The target is a DUF3253 domain-containing protein from Micrococcales.

Target sequence: MGERGEPWWEDRSGDGFDERIAAALRALARKRNESSICPSDVARTVGGESWRAVMPDVRRVAAALADREEIVVTQKGEPVSIREARGPVRIIRGPKL

Starting antibody Fv, with heavy chain (HC) and light chain (LC) each numbered sequentially: VH: QVQLVQSGAELKKPGSSVKVSCKASGYTITSSLINWVKQAPGQGLEWIGRIFAYNGKTHYNQDFKDKATLTVDKSTNTAYMELSSLRSEDTAVYYCARQGPQKYKDWGQGTLVTVSS VL: DIQMTQSPSTLSASVGDRVTITCKASENIKNHLSWYQQKPGKAPKLLIYGASKLDTGVPSRFSGSGSGTDFTLTISSLQPDDFATYYCGQTRAIPYTFGQGTKVEVK

Predicted complex (target, then binder):
């Protein structure tokens, strides 16, 4: 949230938007520690009622965090690449977070 | 400072079994994929299988499905591979390796298992 | 199963040479290809992943290229530390498989 209480996701300029998504993703993964979240949990945190519009950005940021092993993306109990997966995925805390 | 440290060399008789340990330090084994790889003397690398420490799910190379059993003990941060019904062709160095995205990031030092009468 | 074929099996080279090793997959593995270096008595060491991405701490004289089925590892100027055996490996599909190895030895 910004100083005026406005949703910070409304400021989608530059690299700051991706950093805010990454922060939300890390925080949710840490909070859930041994359970999983879905990308829409992150999107709702960032985009509120407009969460569907930020889903592509959430997936892109999740891919980057998975590359850094800060999260693991799973599908049907298997680690997958979010770039290649089709259908619903889950996100869990990675070994480097 | 990620390290995988394997148990020491083993000399075994045919028909026996062996359990090789792979202890992780510098990270938590939870949520990681641990792979096991065989290298027979003078030979290349052969994938045995992998285990996903998060839920214990395994995948095996068909050639090893009746030979190897993979487990993880999260409380000791240790992965294990058990080889059963040992035969001379099981003589090899066995590696554990932590799988990262599209890679085997960290490798144990290897465990020589020698099977002889 | 995806078969990985390396060539050559053995390569004699001198310090300073440009060394090229190829790896061919029997089916499309996209960029799910990595290169490893192994010295006698040691575990393999990751050099390159994602076909072309250099692992942290690996000298820039190493490079990887290719996608799909044909991949190349290049050492731009061979150093004494580079005499070793090199393996490619794929993680596109289970069972994961490795090439048979390329031994780079002193000419």
């Amino acid at each position: 949230m910004g100083e005026r209480g406005e949703p910070w996701w409304e400021d989608r300029s530059g690299d700051g938007f991706d950093e805010r998504i990454a922060a939300a993703l890390r925080a949710l993964a840490r909070k859930r520690n041994e359970s999983s979240i879905c990308p829409s949990d992150v999107a709702r945190t960032v985009g509120g009622e407009s969460w569907r519009a930020v889903m592509p950005d959430v997936r892109r940021v999740a891919a980057a965090l998975a590359d850094r092993e800060e999260i693991v993306v799973t599908q049907k109990g298997e680690p997958v690449s979010i770039r290649e997966a089709r259908g619903p995925v889950r996100i869990i805390r990675g070994p480097k977070l | 400072q990620v390290q995988l440290v394997q148990s020491g060399a083993e000399l075994k008789k045919p028909g026996s079994s062996v359990k090789v340990s792979c202890k992780a330090s510098g990270y938590t084994i939870t949520s990681s994929l641990i792979n096991w790889v065989k290298q027979a003397p003078g030979q290349g690398l052969e994938w045995i299988g992998r285990i996903f420490a998060y839920n214990g799910k395994t995948h095996y190379n068909q050639d090893f499905k009746d030979k190897a059993t993979l487990t993880v003990d999260k409380s000791t941060n240790t992965a294990y591979m058990e080889l059963s019904s040992l035969r001379s062709e099981d003589t090899a160095v066995y590696y554990c390796a932590r799988q990262g995205p599209q890679k085997y990031k960290d490798w144990g030092q290897g465990t020589l298992v020698t099977v002889s009468s | 199963d995806i078969q990985m074929t390396q060539s050559p099996s053995t390569l004699s080279a001198s310090v300073g040479d440009r060394v090229t090793i190829t790896c061919k997959a029997s089916e499309n593995i996209k960029n799910h290809l990595s290169w490893y270096q192994q010295k006698p008595g040691k575990a393999p060491k990751l050099l390159i992943y994602g076909a072309s991405k250099l692992d942290t701490g690996v000298p820039s004289r190493f490079s990887g290229s290719g996608s799909g089925t044909d991949f190349t590892l290049t050492i731009s100027s061979l150093q004494p530390d580079d005499f070793a055996t090199y393996y490619c490996g794929q993680t596109r599909a289970i069972p994961y498989t490795f090439g048979q190895g390329t031994k780079v030895e002193v000419k």

Every structure described here, and every gain, loss or lack of change in binding, is a computational estimate rather than a measurement.

Replacing HC Pro101 with Ile in the starting design, the first template, should make binding no different. Proline, in CDR-H3, rests against the target's Glu69, whereas isoleucine finds no lasting partner. HC Phe52 also loses touch with the target's Val72. Neither contact appears essential, and the template stays as it is.

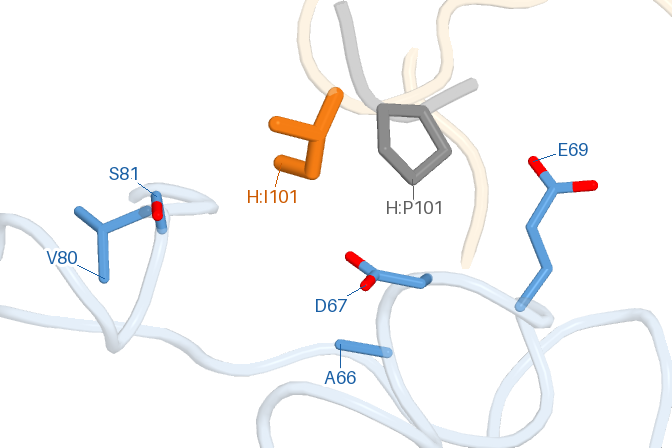
HC Pro101 to Ile near target Glu69 and Val80, with the old side chain in gray, the new one in orange and target residues in blue. Here and below, any dashes link polar atoms that lie close in one sampled model; only those that persist from model to model count as bonds in the text.

The mutant combining HC Leu33 to Phe and HC Gly100 to Glu is predicted to bind far worse than the template. In the template, Leu33 of CDR-H1 lies against the target's Pro79, and Gly100 of CDR-H3 grazes its Glu69. The mutant cannot be placed reliably on the target, so its contacts are unknown. A rigid ring might crowd Pro79, and a new carboxylate might repel Glu69, but this pair cannot separate the two possibilities.

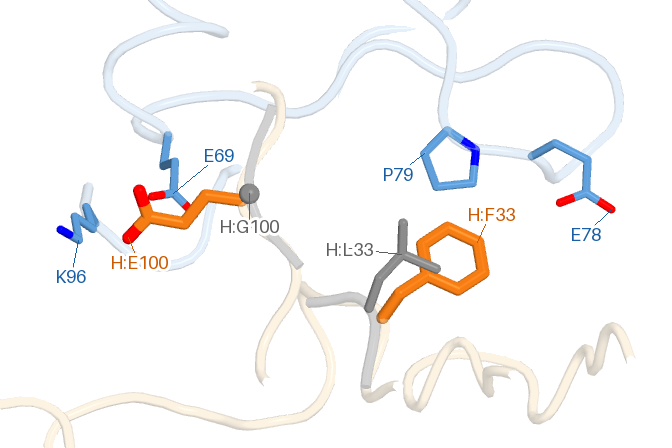
HC Leu33 to Phe and Gly100 to Glu, laid onto the template's pose near target Pro79 and Glu69.

Together, HC Tyr54 to His and HC Arg98 to Gly are predicted to be strongly unfavorable for binding. Tyr54 of CDR-H2 covers Ile92 on a target strand. Arg98 of CDR-H3 forms a salt bridge with the target's Glu69, although it also sits near the like charge of target Lys96. Again no dependable complex emerges. Glycine cannot supply the bridge, and histidine offers less nonpolar surface than tyrosine, so either replacement could contribute.

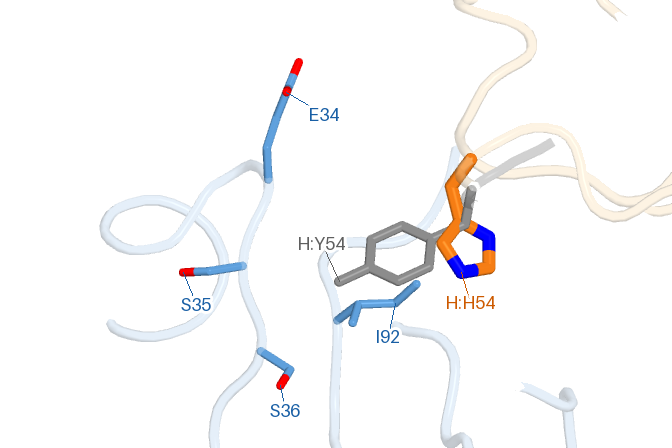
HC Tyr54 to His, laid onto the template's pose near target Ser35 and Ile92.

Changing HC Gly56 to Asp should make binding tighter. This CDR-H2 position makes no persistent contact with the target as either residue, so the contacts do not explain the gain. An effect on the shape or charge of the loop is conceivable, since its neighbors HC Asn55 and Lys57 both engage the target. The mutant becomes the template.

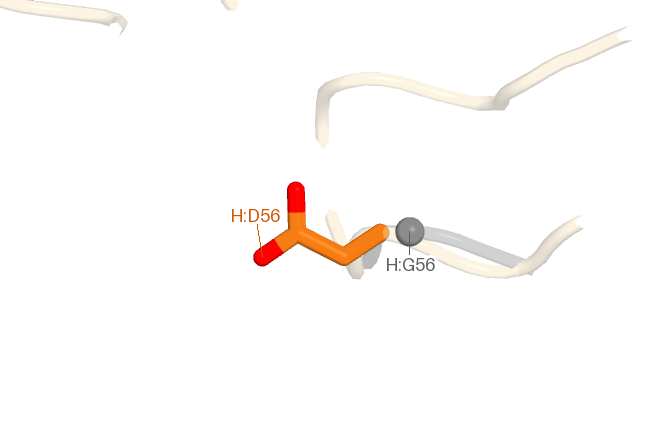
HC Gly56 to Asp, with no target residue close enough to be drawn.

The mutant with HC Thr28 to Ile and LC Asn31 to Lys has been compared with the new template, and its predicted binding is worse. HC position 28, in CDR-H1, only brushes the target's Pro95 before and after. LC position 31, in CDR-L1, stays clear of the target throughout. One replacement removes a hydroxyl and the other adds a positive charge, but no altered contact accounts for the loss. Neither is kept.

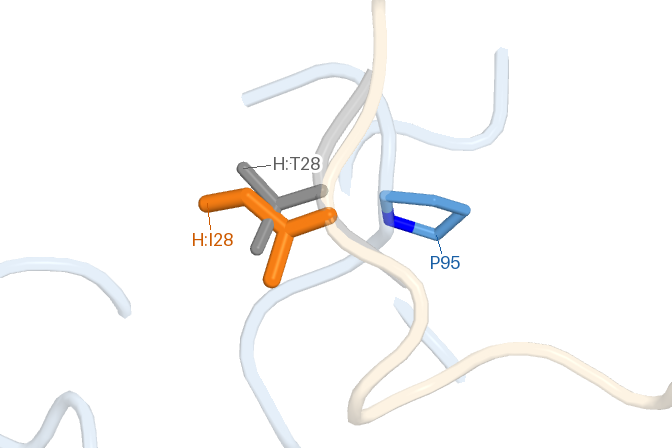
HC Thr28 to Ile beside target Pro95.

HC Pro101 to Ile, now made in the template carrying Asp56, is computed to be neutral for binding. As before, proline's contact with the target's Glu69 disappears and isoleucine gains nothing stable in exchange. The position seems to tolerate a branched hydrocarbon in this setting without profiting from it, and proline remains.

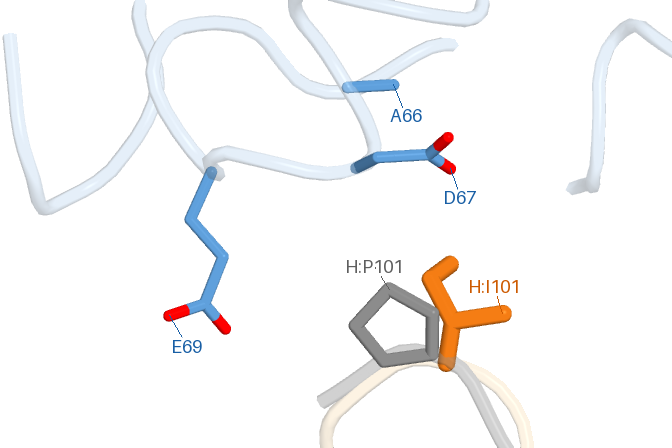
HC Pro101 to Ile near target Ala66, Asp67 and Glu69.

Introducing HC Gly100 to His should leave binding about the same. Where glycine scarcely reaches the target's Glu69, histidine lies against Asp67 and Glu69 and hydrogen-bonds to the target backbone at Ala66 and Asp67. Meanwhile HC Pro101 loses its hold on Glu69. There is evidently room for a side chain here, but that loss and the cost of stripping water from polar groups may cancel the new interactions. The template is unchanged.

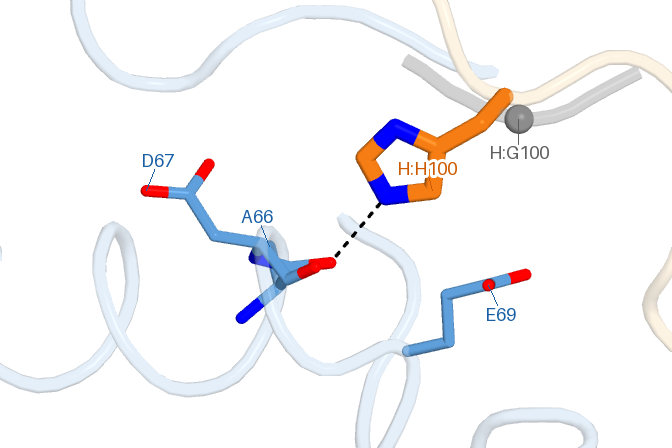
HC Gly100 to His near target Ala66, Asp67 and Glu69.

The mutant carrying only HC Leu33 to Phe is predicted to bind far worse than the template. Leucine meets the ring of the target's Pro79, but with phenylalanine no trustworthy binding arrangement is found. This replacement alone could therefore account for the earlier result with HC Glu100, whose own effect remains unknown. The likely reason is a close fit around Pro79 that accepts a flexible aliphatic side chain but not a broad, flat ring.

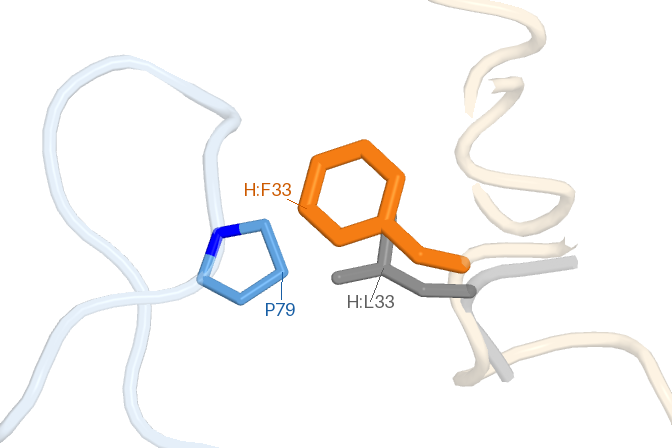
HC Leu33 to Phe beside target Pro79.

The pairing of HC Thr28 to Leu with HC Tyr54 to His is predicted to be unfavorable for binding. Where threonine only skims the target's Pro95, leucine reaches target Arg93 and forms a main-chain hydrogen bond with Pro95. Histidine preserves tyrosine's contact with target Ile92, which HC Phe52 now also touches, while HC Pro101 parts from Glu69. The added contacts bring no net benefit, and neither replacement can be singled out or is kept. Because a complex still forms with His54, the loss of HC Arg98 becomes the likelier cause of the earlier, larger drop.

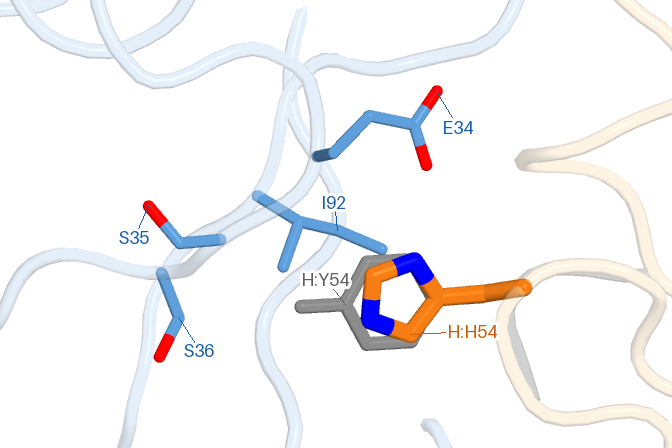
HC Tyr54 to His near target Ser35 and Ile92.

Replacing HC Lys103 with Arg should strengthen binding. Neither side chain at this CDR-H3 position holds a steady contact with the target, and the charge is conserved, so the interface offers no direct explanation. Arginine's guanidinium group can donate more hydrogen bonds than lysine's amine and might support the loop from within. Arg103 joins Asp56 in the template.

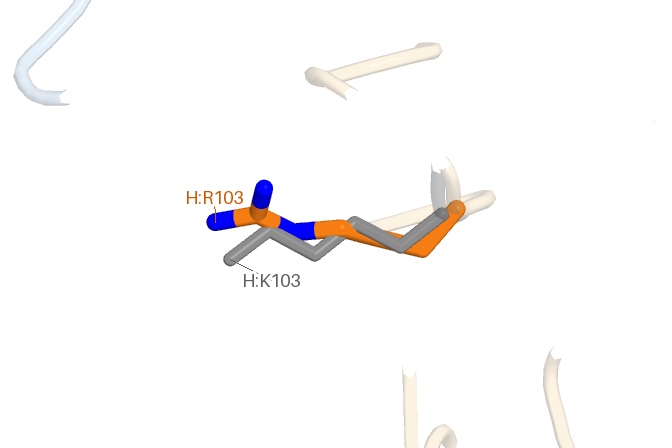
HC Lys103 to Arg, with no target residue close enough to be drawn.

The HC Asn55 to Thr mutant has been set against this template, and its computed binding is worse. Asparagine, in CDR-H2, hydrogen-bonds to the backbone of Gly77 in a target loop. Threonine retains such a bond and also presses against Gly77, while HC Phe52 gains contact with target Gly77 and Glu78. The contacts alone do not explain the decline. Possibly a β-branched residue suits the turn of CDR-H2 less well than asparagine, which stays.

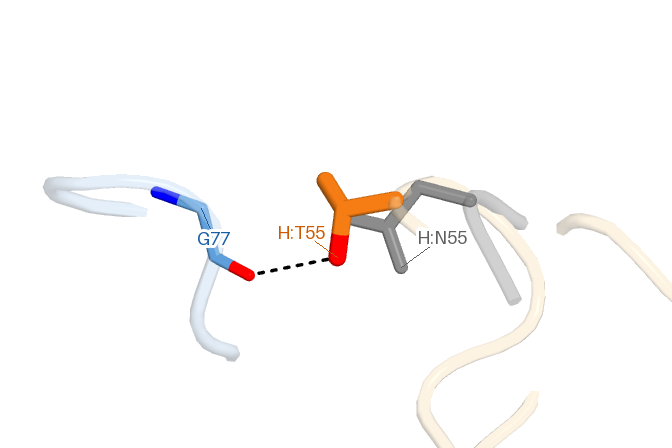
HC Asn55 to Thr beside target Gly77.

In combination, HC Lys57 to Trp and HC His59 to Arg are predicted to be highly unfavorable for binding. Both CDR-H2 residues lie along the target's Glu78 in the template, lysine forming a salt bridge and histidine a hydrogen bond. Tryptophan contacts Gly77 and Glu78 but cannot pair with the charge. Arginine supplies a bridge from position 59, without histidine's snug contact. Glu78 apparently needs a particular arrangement of partners and not merely a positive charge nearby, though the cost cannot be divided between the replacements. Both are dropped.

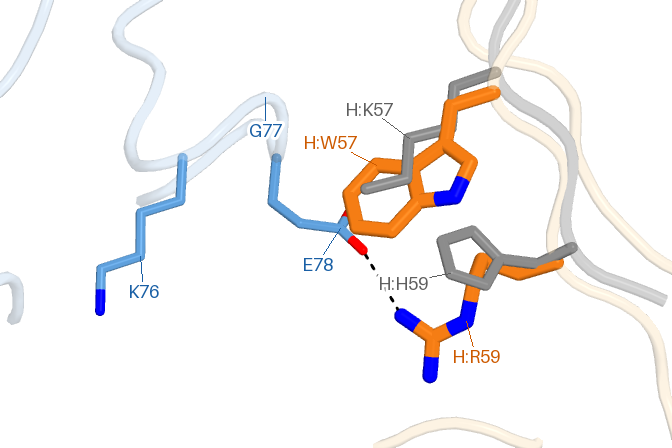
HC Lys57 to Trp and His59 to Arg near target Lys76, Gly77 and Glu78.

Adding HC Gly100 to Leu together with HC Pro101 to Ile should make binding tighter. Leucine settles against the target's Glu69, which glycine hardly touched. Isoleucine leaves proline's place beside Glu69 and meets the nonpolar target residues Pro79 and Val80, and HC Phe52 gains contact with Gly77. Ile101 alone was neutral and found no partner, so the two may cooperate, with leucine taking over at Glu69 and isoleucine turning toward a better-matched surface. Leu100 is not tested alone, however. Both enter the template.

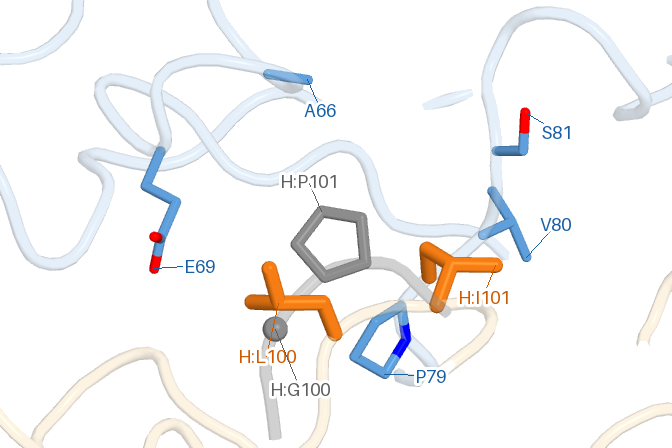
HC Gly100 to Leu and Pro101 to Ile near target Glu69, Pro79 and Val80.

The mutant with HC Thr28 to Ile and HC Gln102 to Asn is predicted to bind about as well as the template. By now position 28 forms a main-chain hydrogen bond with the target's Pro95, and this survives the change of side chain. In CDR-H3, the shorter asparagine gives up glutamine's glancing contact with target Glu84. That contact is probably worth little, and neither replacement is carried forward.

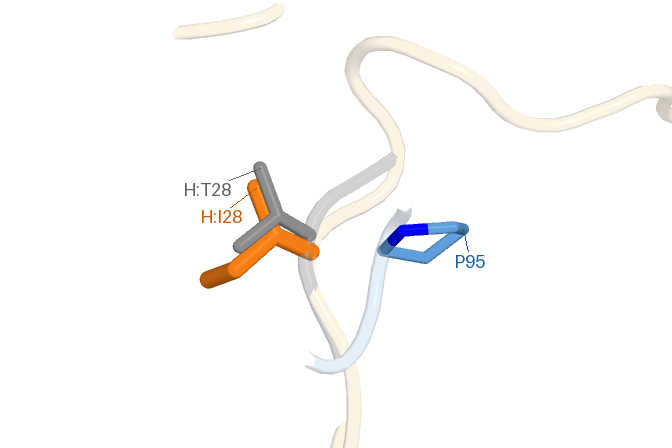
HC Thr28 to Ile beside target Pro95.

HC Ile29 to Phe with HC Ala53 to Pro is predicted to be favorable for binding. Neither position, in CDR-H1 and CDR-H2 respectively, has a lasting target contact before or after. Nearby, however, HC Ser31 now rests against target Gly94 and Pro95, and HC Lys57 gains a hydrogen bond to the backbone of target Lys76. Phenylalanine may fill space beneath its loop, and proline may restrain its turn, positioning the residues that do make contact. The credit belongs to the pair, and this mutant becomes the template.

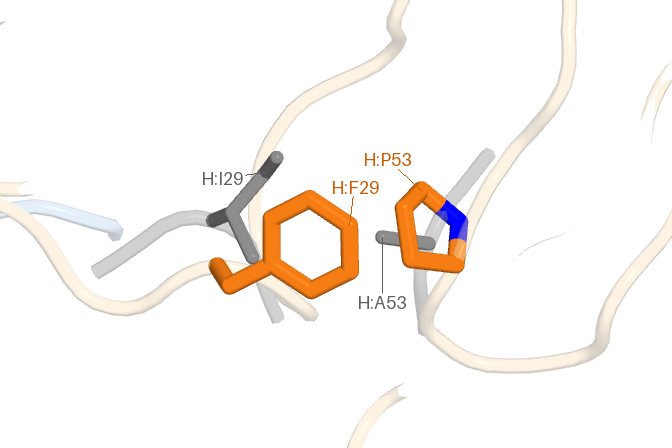
HC Ile29 to Phe and Ala53 to Pro, with no target residue close enough to be drawn.

Making HC Thr28 to Ile on its own should leave binding no different. In this template threonine lies against the target's Pro95 and hydrogen-bonds to its backbone through both main chain and side chain. Isoleucine keeps the main-chain bond and the packing, exchanging the hydroxyl's bond for contact with target Arg93. The trade appears even, so threonine stays. This also casts suspicion on LC Lys31 in the earlier pairing, although the template then was different.

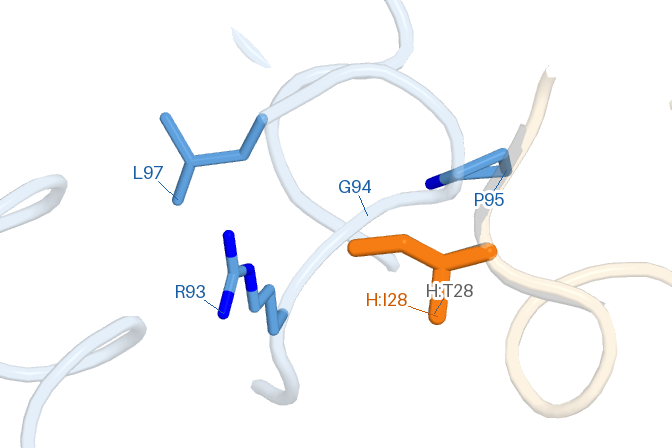
HC Thr28 to Ile near target Arg93, Gly94 and Pro95.

The best design overall carries Ile29 to Phe, Ala53 to Pro, Gly56 to Asp, Gly100 to Leu, Pro101 to Ile and Lys103 to Arg, all in the HC. Its interface is modelled with confidence, and it is predicted to bind far better than the starting antibody.

Final sequence: VH: QVQLVQSGAELKKPGSSVKVSCKASGYTFTSSLINWVKQAPGQGLEWIGRIFPYNDKTHYNQDFKDKATLTVDKSTNTAYMELSSLRSEDTAVYYCARQLIQRYKDWGQGTLVTVSS VL: DIQMTQSPSTLSASVGDRVTITCKASENIKNHLSWYQQKPGKAPKLLIYGASKLDTGVPSRFSGSGSGTDFTLTISSLQPDDFATYYCGQTRAIPYTFGQGTKVEVK

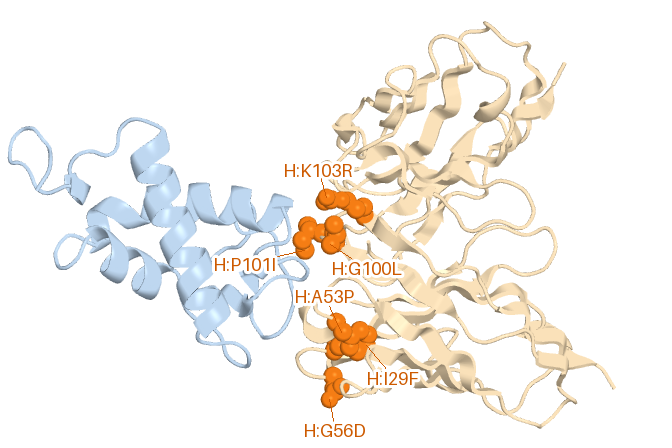
The whole final complex, with the target in pale blue, the binder in pale orange and side chains that differ from the start as orange spheres.

For this target, the predictions favor a binder that grips the loop from Lys76 to Val80 with a mixture of polar and nonpolar groups. Target Glu78 is served by the positive charges of HC Arg50 and Lys57 and a hydrogen bond from HC His59, and the Gly77 backbone by the amide of HC Asn55. Target Pro79 suits aliphatic residues at HC 33 and 101, alongside the ring of HC Phe52. At target Glu69, the favored arrangement is a salt bridge from HC Arg98 with Leu100 resting alongside.

Farther along the target, HC Tyr54 covers Ile92, while HC Tyr27, Thr28 and Ser31 hold the stretch from Arg93 to Pro95, where position 28 accepts threonine or isoleucine. LC His32 adds a hydrogen bond to target Glu84. The predictions also favor HC Asp56, Arg103 and the Phe29 and Pro53 pair, none of which steadily touches the target.

They argue against phenylalanine at HC 33, threonine at HC 55, and tryptophan with arginine at HC 57 and 59. Removing HC Arg98 looks risky too, although it is never tested alone. Extra contacts do not by themselves improve predicted binding, and the best design keeps its partners for the target's glutamates while adding nonpolar contact at Pro79 and Val80.